# Mutating a helical minibinder against elongation factor 1 epsilon-1

The target was eukaryotic translation elongation factor 1 epsilon-1, a component of the multi-tRNA synthetase complex. Its binding site was mostly helical, bordered by strand and loop residues.

Target sequence: MAAAAPGAAELELLERLLGLPAGNKYGVQGERKVPVLQTNNGPGLTGLMTIAAHLVRQAKKEQLLGNTAEEKAVVQQWLEYRVTRVNGGSSKEDTRIILKDLNMHLEDKVYLAGNIFTLADILMYYGLHHIMVDLTVQEKEKYLNVSRWFNHIQHYPGVRQHLSNVVFIKNRLYTNAH

Starting 63-residue binder: SKEELLREADARYEILSQALYDWRDEVRRSPNGSPEELEKVERLMDLAYKRYKEYRRKIERMQ

Structure prediction before any mutation:
């Protein structure tokens, strides 16, 4: 069972979640392994965010990009974060900053865009899976809002698939910080 | 390549920037729009621009 997959494998997970037929041809480009999707009738699509948004539209599930102007902006902001900060960071300090940012944002939210499940939740979940697998119990408690959110997303129908389940201590997820 | 990464970064920023402008316009038109919400959107616009420029510089420094 693979840990958090590089961009191409992540896009295959997204296709299955969206109910799209298999068959897209994904490649990678450059040192950073940026995914590319080849199209039949034009230039290919480059980049995780661009391809993911294309797949969402192909599946006719545009609500995953947000409904209100605020939701759309917040979704795009977190997709940018996924591409530039999560993919670009590799150090323990980068990980700490990502978890801190996310934990602060999620303090009063069920999903990244607030009250609706969106592509932002999906791609952040897939991008963070390898980090969350390796967290200690103490770290999961420190980033309680991330842990609550991640646990919720991993149990969302169709999302986790073959990825390993990350274990959380239930009593700690519902404790208010006092 | 560097050029393709820059082109992708620019395209992503245009989409994000447009979404933020749409949100700001909605707040400005809304009878329920508040000065606090407008300030929030404008702060996010500034932050998005700063992060975009920073990321662009990282790409430009790549070997």
């Amino acid at each position: 069972m693979a840990a958090a997959a590089p961009g191409a494998a992540e896009l295959e997970l997204l296709e299955r979640l969206l109910g799209l037929p298999a068959g897209n041809k994904y490649g990678v480009q450059g040192e950073r392994k940026v995914p590319v999707l080849q199209t039949n009738n034009g230039p290919g699509l480059t980049g995780l965010m661009t391809i993911a948004a294309h797949l969402v539209r192909q599946a006719k599930k545009e609500q995953l990009l947000g409904n209100t102007a605020e939701e759309k902006a917040v979704v795009q902001q977190w997709l940018e974060y996924r591409v530039t900060r999560v993919n670009g960071g590799s150090s323990k300090e980068d990980t700490r900053i990502i978890l801190k940012d996310l934990n602060m944002h999620l303090e009063d939210k069920v999903y990244l865009a607030g009250n609706i499940f969106t592509l932002a939740d999906i791609l952040m979940y897939y991008g963070l899976h390898h980090i969350m697998v390796d967290l200690t119990v103490q770290e999961k408690e420190k980033y309680l809002n991330v842990s609550r959110w991640f646990n919720h997303i991993q149990h969302y129908p169709g999302v986790r698939q073959h990825l390993s389940n990350v274990v959380f201590i239930k009593n700690r997820l519902y404790t208010n910080a006092h | 390549s560097k050029e393709e990464l820059l082109r992708e970064a620019d395209a992503r920023y245009e989409i994000l920037s447009q979404a933020l402008y749409d949100w700001r316009d909605e707040v400005r038109r809304s009878p329920n729009g508040s000065p606090e919400e407008l300030e929030k959107v404008e702060r996010l616009m500034d932050l998005a621009y700063k992060r975009y420029k920073e990321y662009r510089r990282k790409i430009e420094r790549m070997q």

The site ran from the target's small A69 and A73, beside acidic E70, past Q76 and Q77 to E80, Y81, T84 and R85, with Q29, R32 and G47 nearby. The binder's first helix supplied most of the starting contacts.

All structures and binding outcomes here were computed, with none measured experimentally. Each variant was made from and compared with the incumbent, the best design up to that point.

## L16Y and A19Q

The L16Y/A19Q variant was built from the starting design and predicted to be by far the weaker binder. In the first helix, L16 had rested against target Q76 and Q77, and A19 against A73. The variant had no reliable bound structure. Both side chains grew, so crowding was plausible, though neither mutation was tested alone.

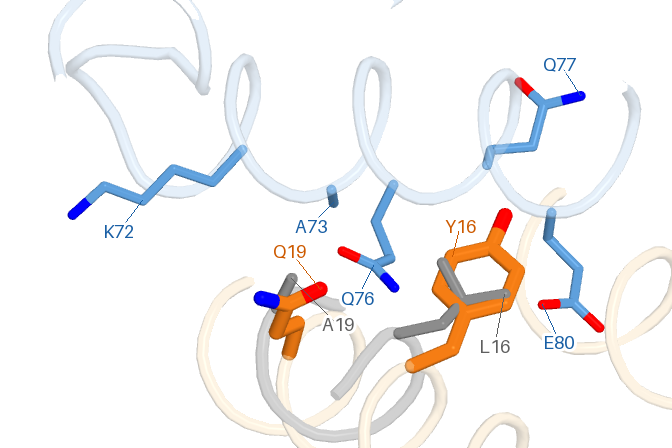
L16Y and A19Q near target A73, Q76 and Q77, with old side chains gray, new ones orange and target residues blue. Throughout, dashed lines are the polar contacts of just the one model drawn; the text goes by what most predictions agree on, which may be fewer bonds.

## W23K, E37H and Y55L

These mutations were expected to leave the binder much less able to bind. W23, in the first helix, had covered target A69, E70 and A73. In the second, Y55 had met target T84, and E37 had sat near the similarly charged E70. No convincing complex emerged. Losing the aromatic surfaces may have outweighed any relief from charge repulsion.

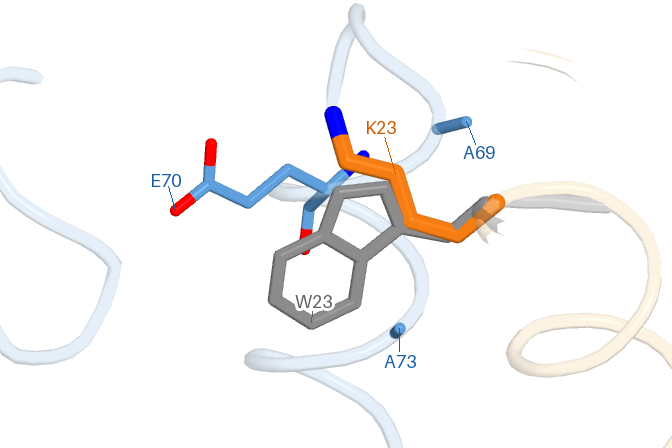
W23K overlaid on the incumbent's pose, beside target A69, E70 and A73.

## K40M and Y55A

Introduced into the second helix, K40M and Y55A compromised predicted affinity. K40 had grazed target E70 and Y55 had leaned on T84, whereas neither replacement held a consistent contact. Alanine probably could not reach as far as the ring, and methionine gave up a positive charge near an acid.

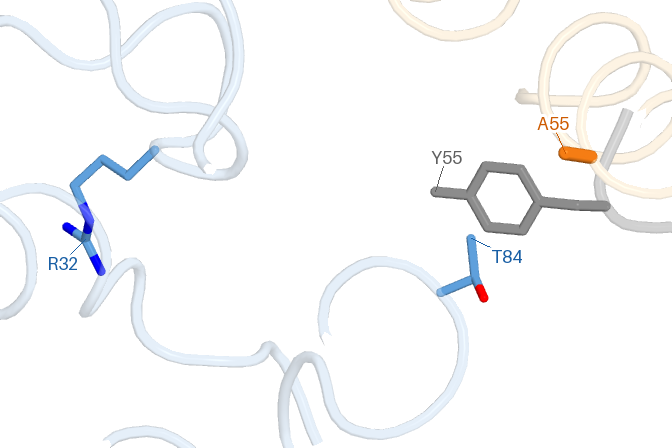
Y55A with target R32 and T84.

## E8R and W23F

The E8R/W23F variant was modelled to associate far less readily than the incumbent. First-helix E8 had lain against target G47, and W23 against the patch around A73. With the variant's placement uncertain, contacts could not distinguish the effect of the charge reversal from that of the smaller ring.

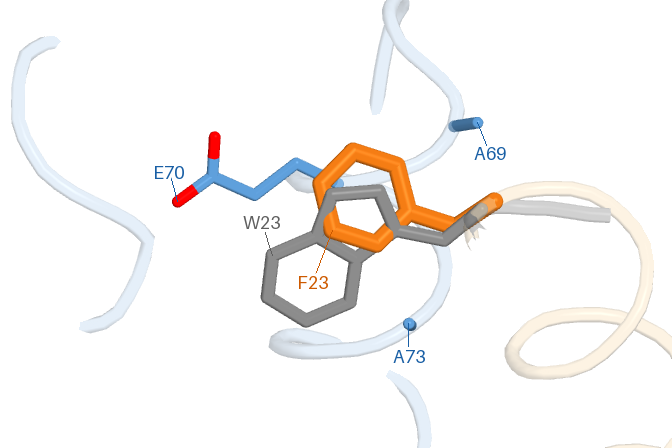
W23F superimposed on the incumbent's pose, with target A69, E70 and A73.

## E4Q, L5M and E26N

This triple variant came out as a much weaker predicted binder. At one end of the first helix, E4 had hydrogen-bonded to target Q29 while L5 brushed R32 and V34. At the other, E26 had touched target A69. The new contacts could not be assigned, but removing negative charge might have disturbed the electrostatic fit.

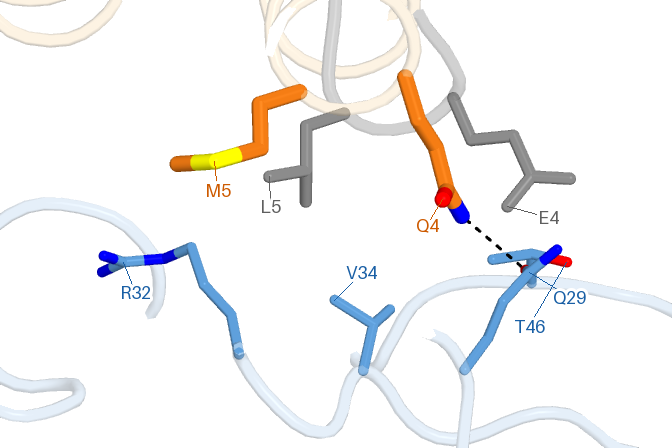
E4Q and L5M among target Q29, R32, V34 and T46.

## Y21E and W23Y

Y21E with W23Y was predicted to leave the binder far less capable of engaging the target, and gave no dependable bound arrangement. Binder Y21 had made no lasting target contact, so glutamate there may have affected the binder's own fold. Tyrosine at 23 might also have put a hydroxyl awkwardly near target A69 and A73.

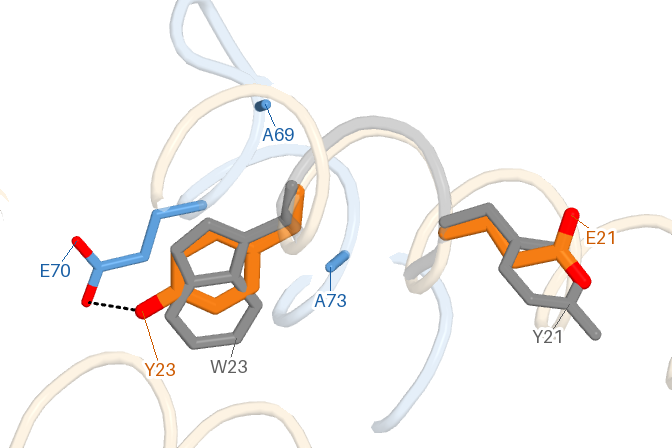
W23Y and Y21E, shown with target A69, E70 and A73.

## E8R, A19R and D22W

Placed in the first helix, these mutations sharply reduced computed affinity. E8 had contacted target G47, A19 had faced A73, and D22 had only skimmed A69. The variant could not be positioned with confidence. A helix lying close against target alanines plausibly had little room for arginine or tryptophan.

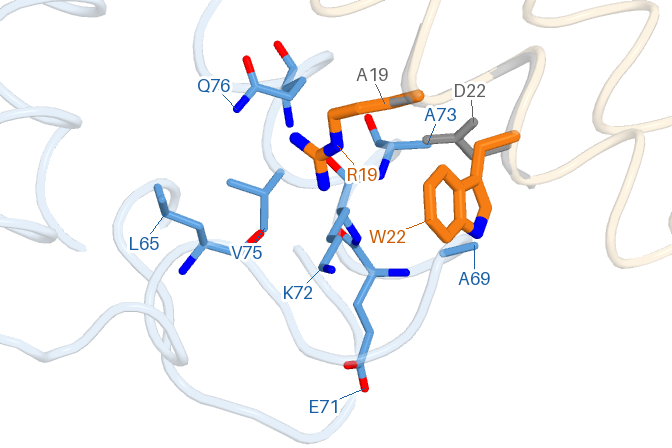
D22W and A19R laid onto the incumbent's pose, near target A69, K72, A73 and Q76.

## I15F, W23F and E37S

This combination was expected to associate much less readily than the incumbent. Binder I15 had nestled against target Q76, while W23 and E37 had both been near E70. No trustworthy complex was available to explain the loss, although the added bulk at 15 was one candidate.

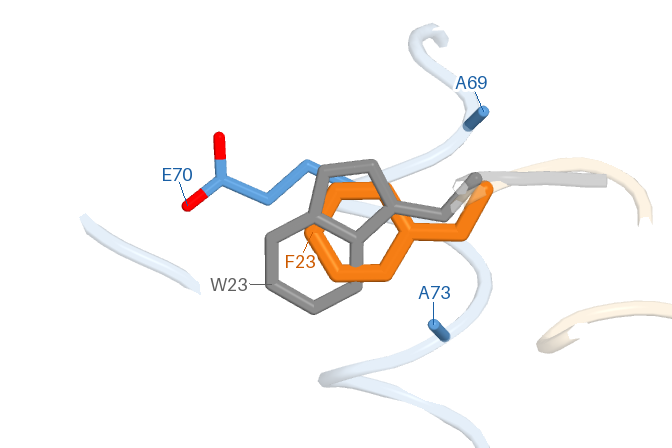
W23F placed on the incumbent's pose, next to target A69, E70 and A73.

## W23R and Q63H

Built from the same incumbent, W23R/Q63H was the far weaker binder in the prediction, with no well-defined docking position. The binder's terminal Q63 had lacked a stable target contact. Suspicion therefore fell mainly on position 23, where a flexible, charged chain replaced the ring covering target A69 and A73.

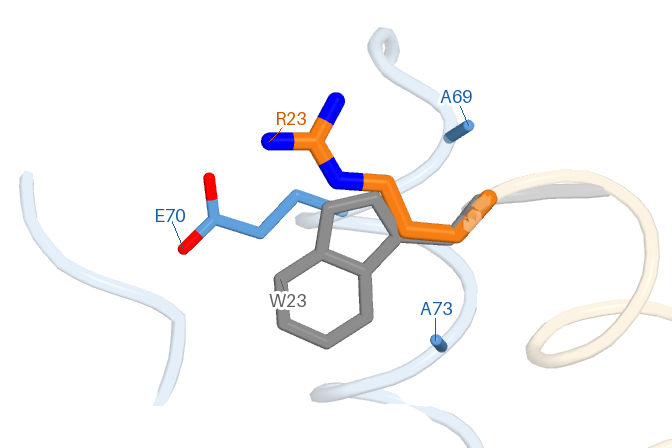
W23R overlaid on the incumbent's pose, with target A69, E70 and A73.

## E26R and M62T

E26R and M62T were predicted to leave the binder much less able to bind. Position 26 traded packing against target A69 for a salt bridge to E70, while position 62, in the binder's tail, only grazed target R32 before and after. These contacts did not explain the drop, and the starting design remained the incumbent.

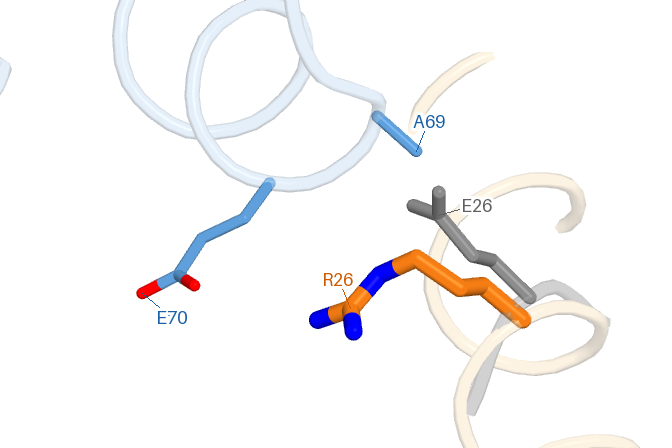
E26R beside target A69 and E70.

## L44M, R51M and M62E

Introduced together, L44M, R51M and M62E improved predicted affinity. In the second helix, L44 had made no persistent target contact, but M44 reached target V74 and Q77. R51 had put a positive charge near target R85, whereas M51 packed against E80, Y81 and R85. In the tail, E62 turned a glancing contact with target R32 into packing and a salt bridge.

The binder's unchanged E54 also gained a salt bridge to target R85. Flexible nonpolar chains and a better charge match to the target's arginines probably helped, though no mutation could be credited separately. All three were carried forward.

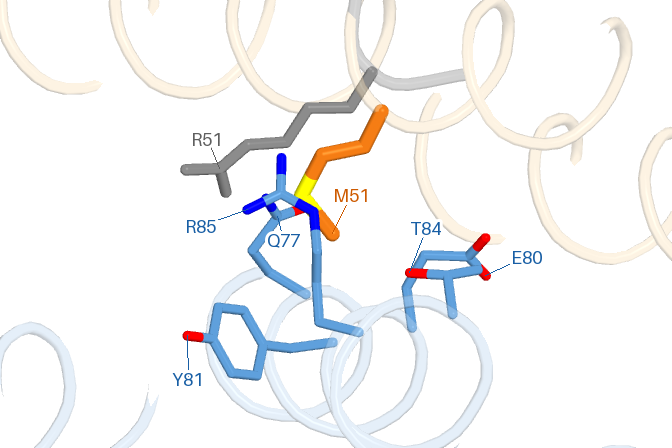
R51M among target Q77, E80, Y81, T84 and R85.

## W23F and L47Q

The W23F/L47Q variant was modelled to associate more readily than the new incumbent. F23 kept tryptophan's contacts with target A69, E70 and A73. In the second helix, L47 had scarcely reached target Q77, but Q47 hydrogen-bonded to it, a natural pairing for amides. Binder L16 also gained contact with target E80, while M44 added packing against A73 and a backbone hydrogen bond to Q77.

Both mutations were kept. W23F had appeared in earlier losing variants, so either its companions caused those losses or the remodelled interface accommodated it better.

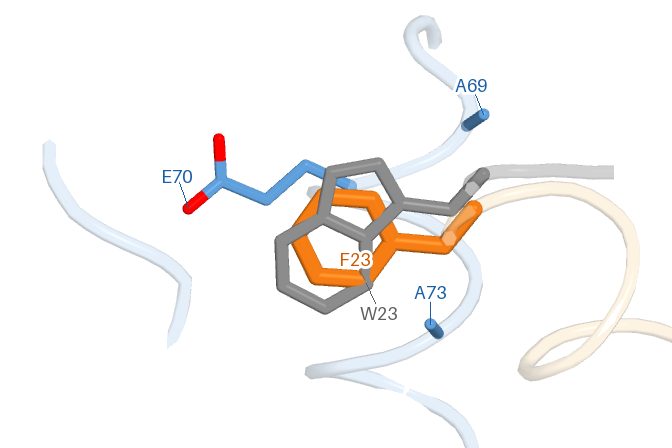
W23F against target A69, E70 and A73.

## E54I and E62Y

Made from this updated incumbent, E54I/E62Y was the weaker predicted binder. I54 lost the salt bridge to target R85 and held no regular contact. Y62 still lay against target R32 but could not form a salt bridge. Binder K58 gained a hydrogen bond to the backbone of target G88, while E8 lost contact with G47. The ion pairs seemed worth more than that new bond and the removal of an acid near target E31.

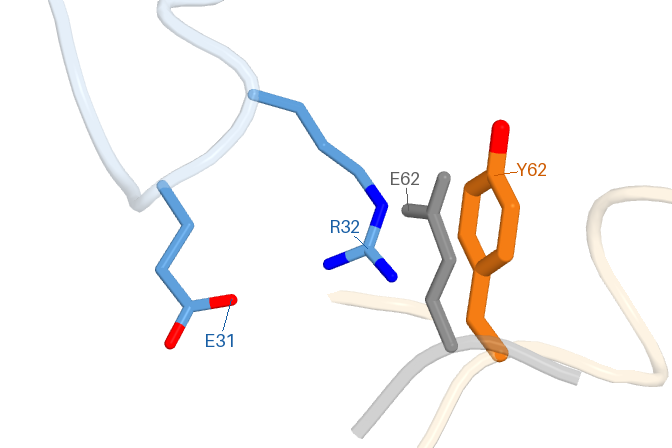
E62Y with target E31 and R32.

## L16V, Y55F and Q63L

These mutations were expected to leave the binder less able to bind. The shorter V16 retained target Q76 but lost Q77 and E80. F55 retained target T84 but lost R32, suggesting a role for tyrosine's hydroxyl. L63 gave up a faint contact with target E31, and binder E8 again left G47. Thinner packing overall was a likely cause.

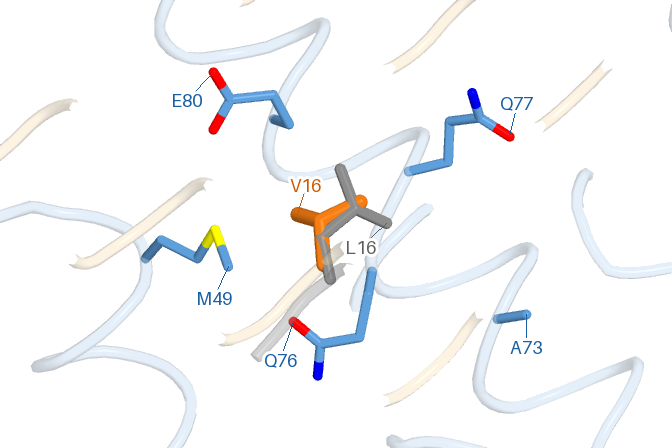
L16V near target M49, A73, Q76, Q77 and E80.

## L16M and E62L

Together, L16M and E62L lowered computed affinity. M16 preserved leucine's contacts with target Q76, Q77 and E80. L62 stayed against target R32 without the salt bridge, and binder E8 lost its contact with G47. As with E62Y, the missing charge was a reasonable but unisolated explanation.

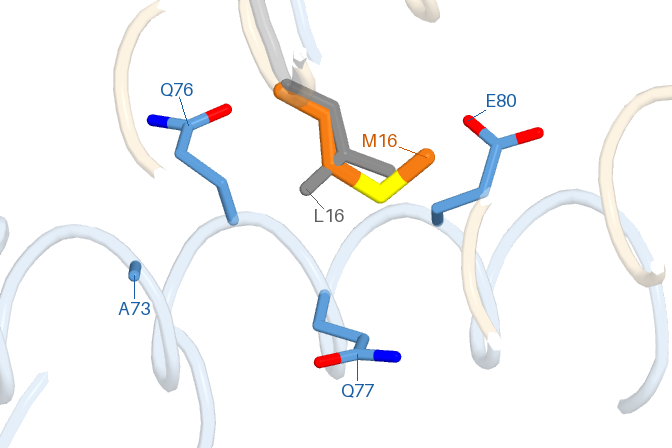
L16M near target A73, Q76, Q77 and E80.

## The resulting design and the target's preferences

The best design carried W23F, L44M, L47Q, R51M and M62E. It had a confidently modelled interface and was predicted to bind far better than the start.

Final sequence: SKEELLREADARYEILSQALYDFRDEVRRSPNGSPEELEKVERMMDQAYKMYKEYRRKIEREQ

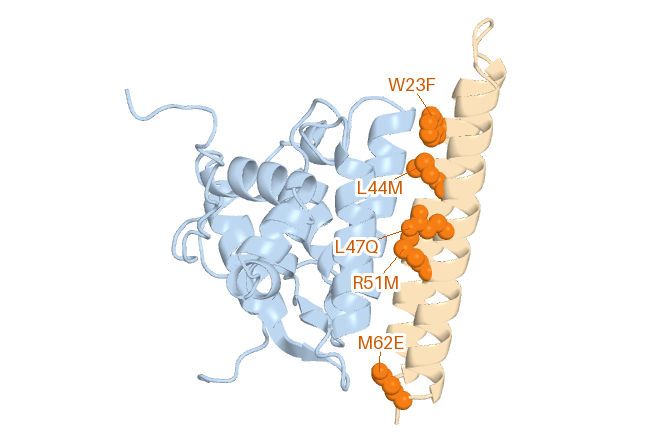
The whole final complex, with the target pale blue, the binder pale orange and mutated side chains as orange spheres.

The predictions favored engaging the target with both helices. On the first, that meant a small A19 and nonpolar L20 against target A73, an aromatic F23 over A69, E70 and A73, and a leucine-length chain at 16 reaching Q76, Q77 and E80. On the second, they favored methionines at 44 and 51 along the target's V74 to R85 stretch, glutamine at 47 bonding to Q77, and tyrosine at 55 against R32 and T84.

Around that packing, the preferred design matched charges: binder E54 and E62 paired with target R85 and R32, and binder R12 and K40 with target E80 and E70. Because mutations always came in groups, the cautions remained inferences. The predictions argued against bulk at binder position 19, positive charge at 8, 23, 26 or 51, shortening 16 or 55, and trading the acids at 54 and 62 for hydrophobic side chains.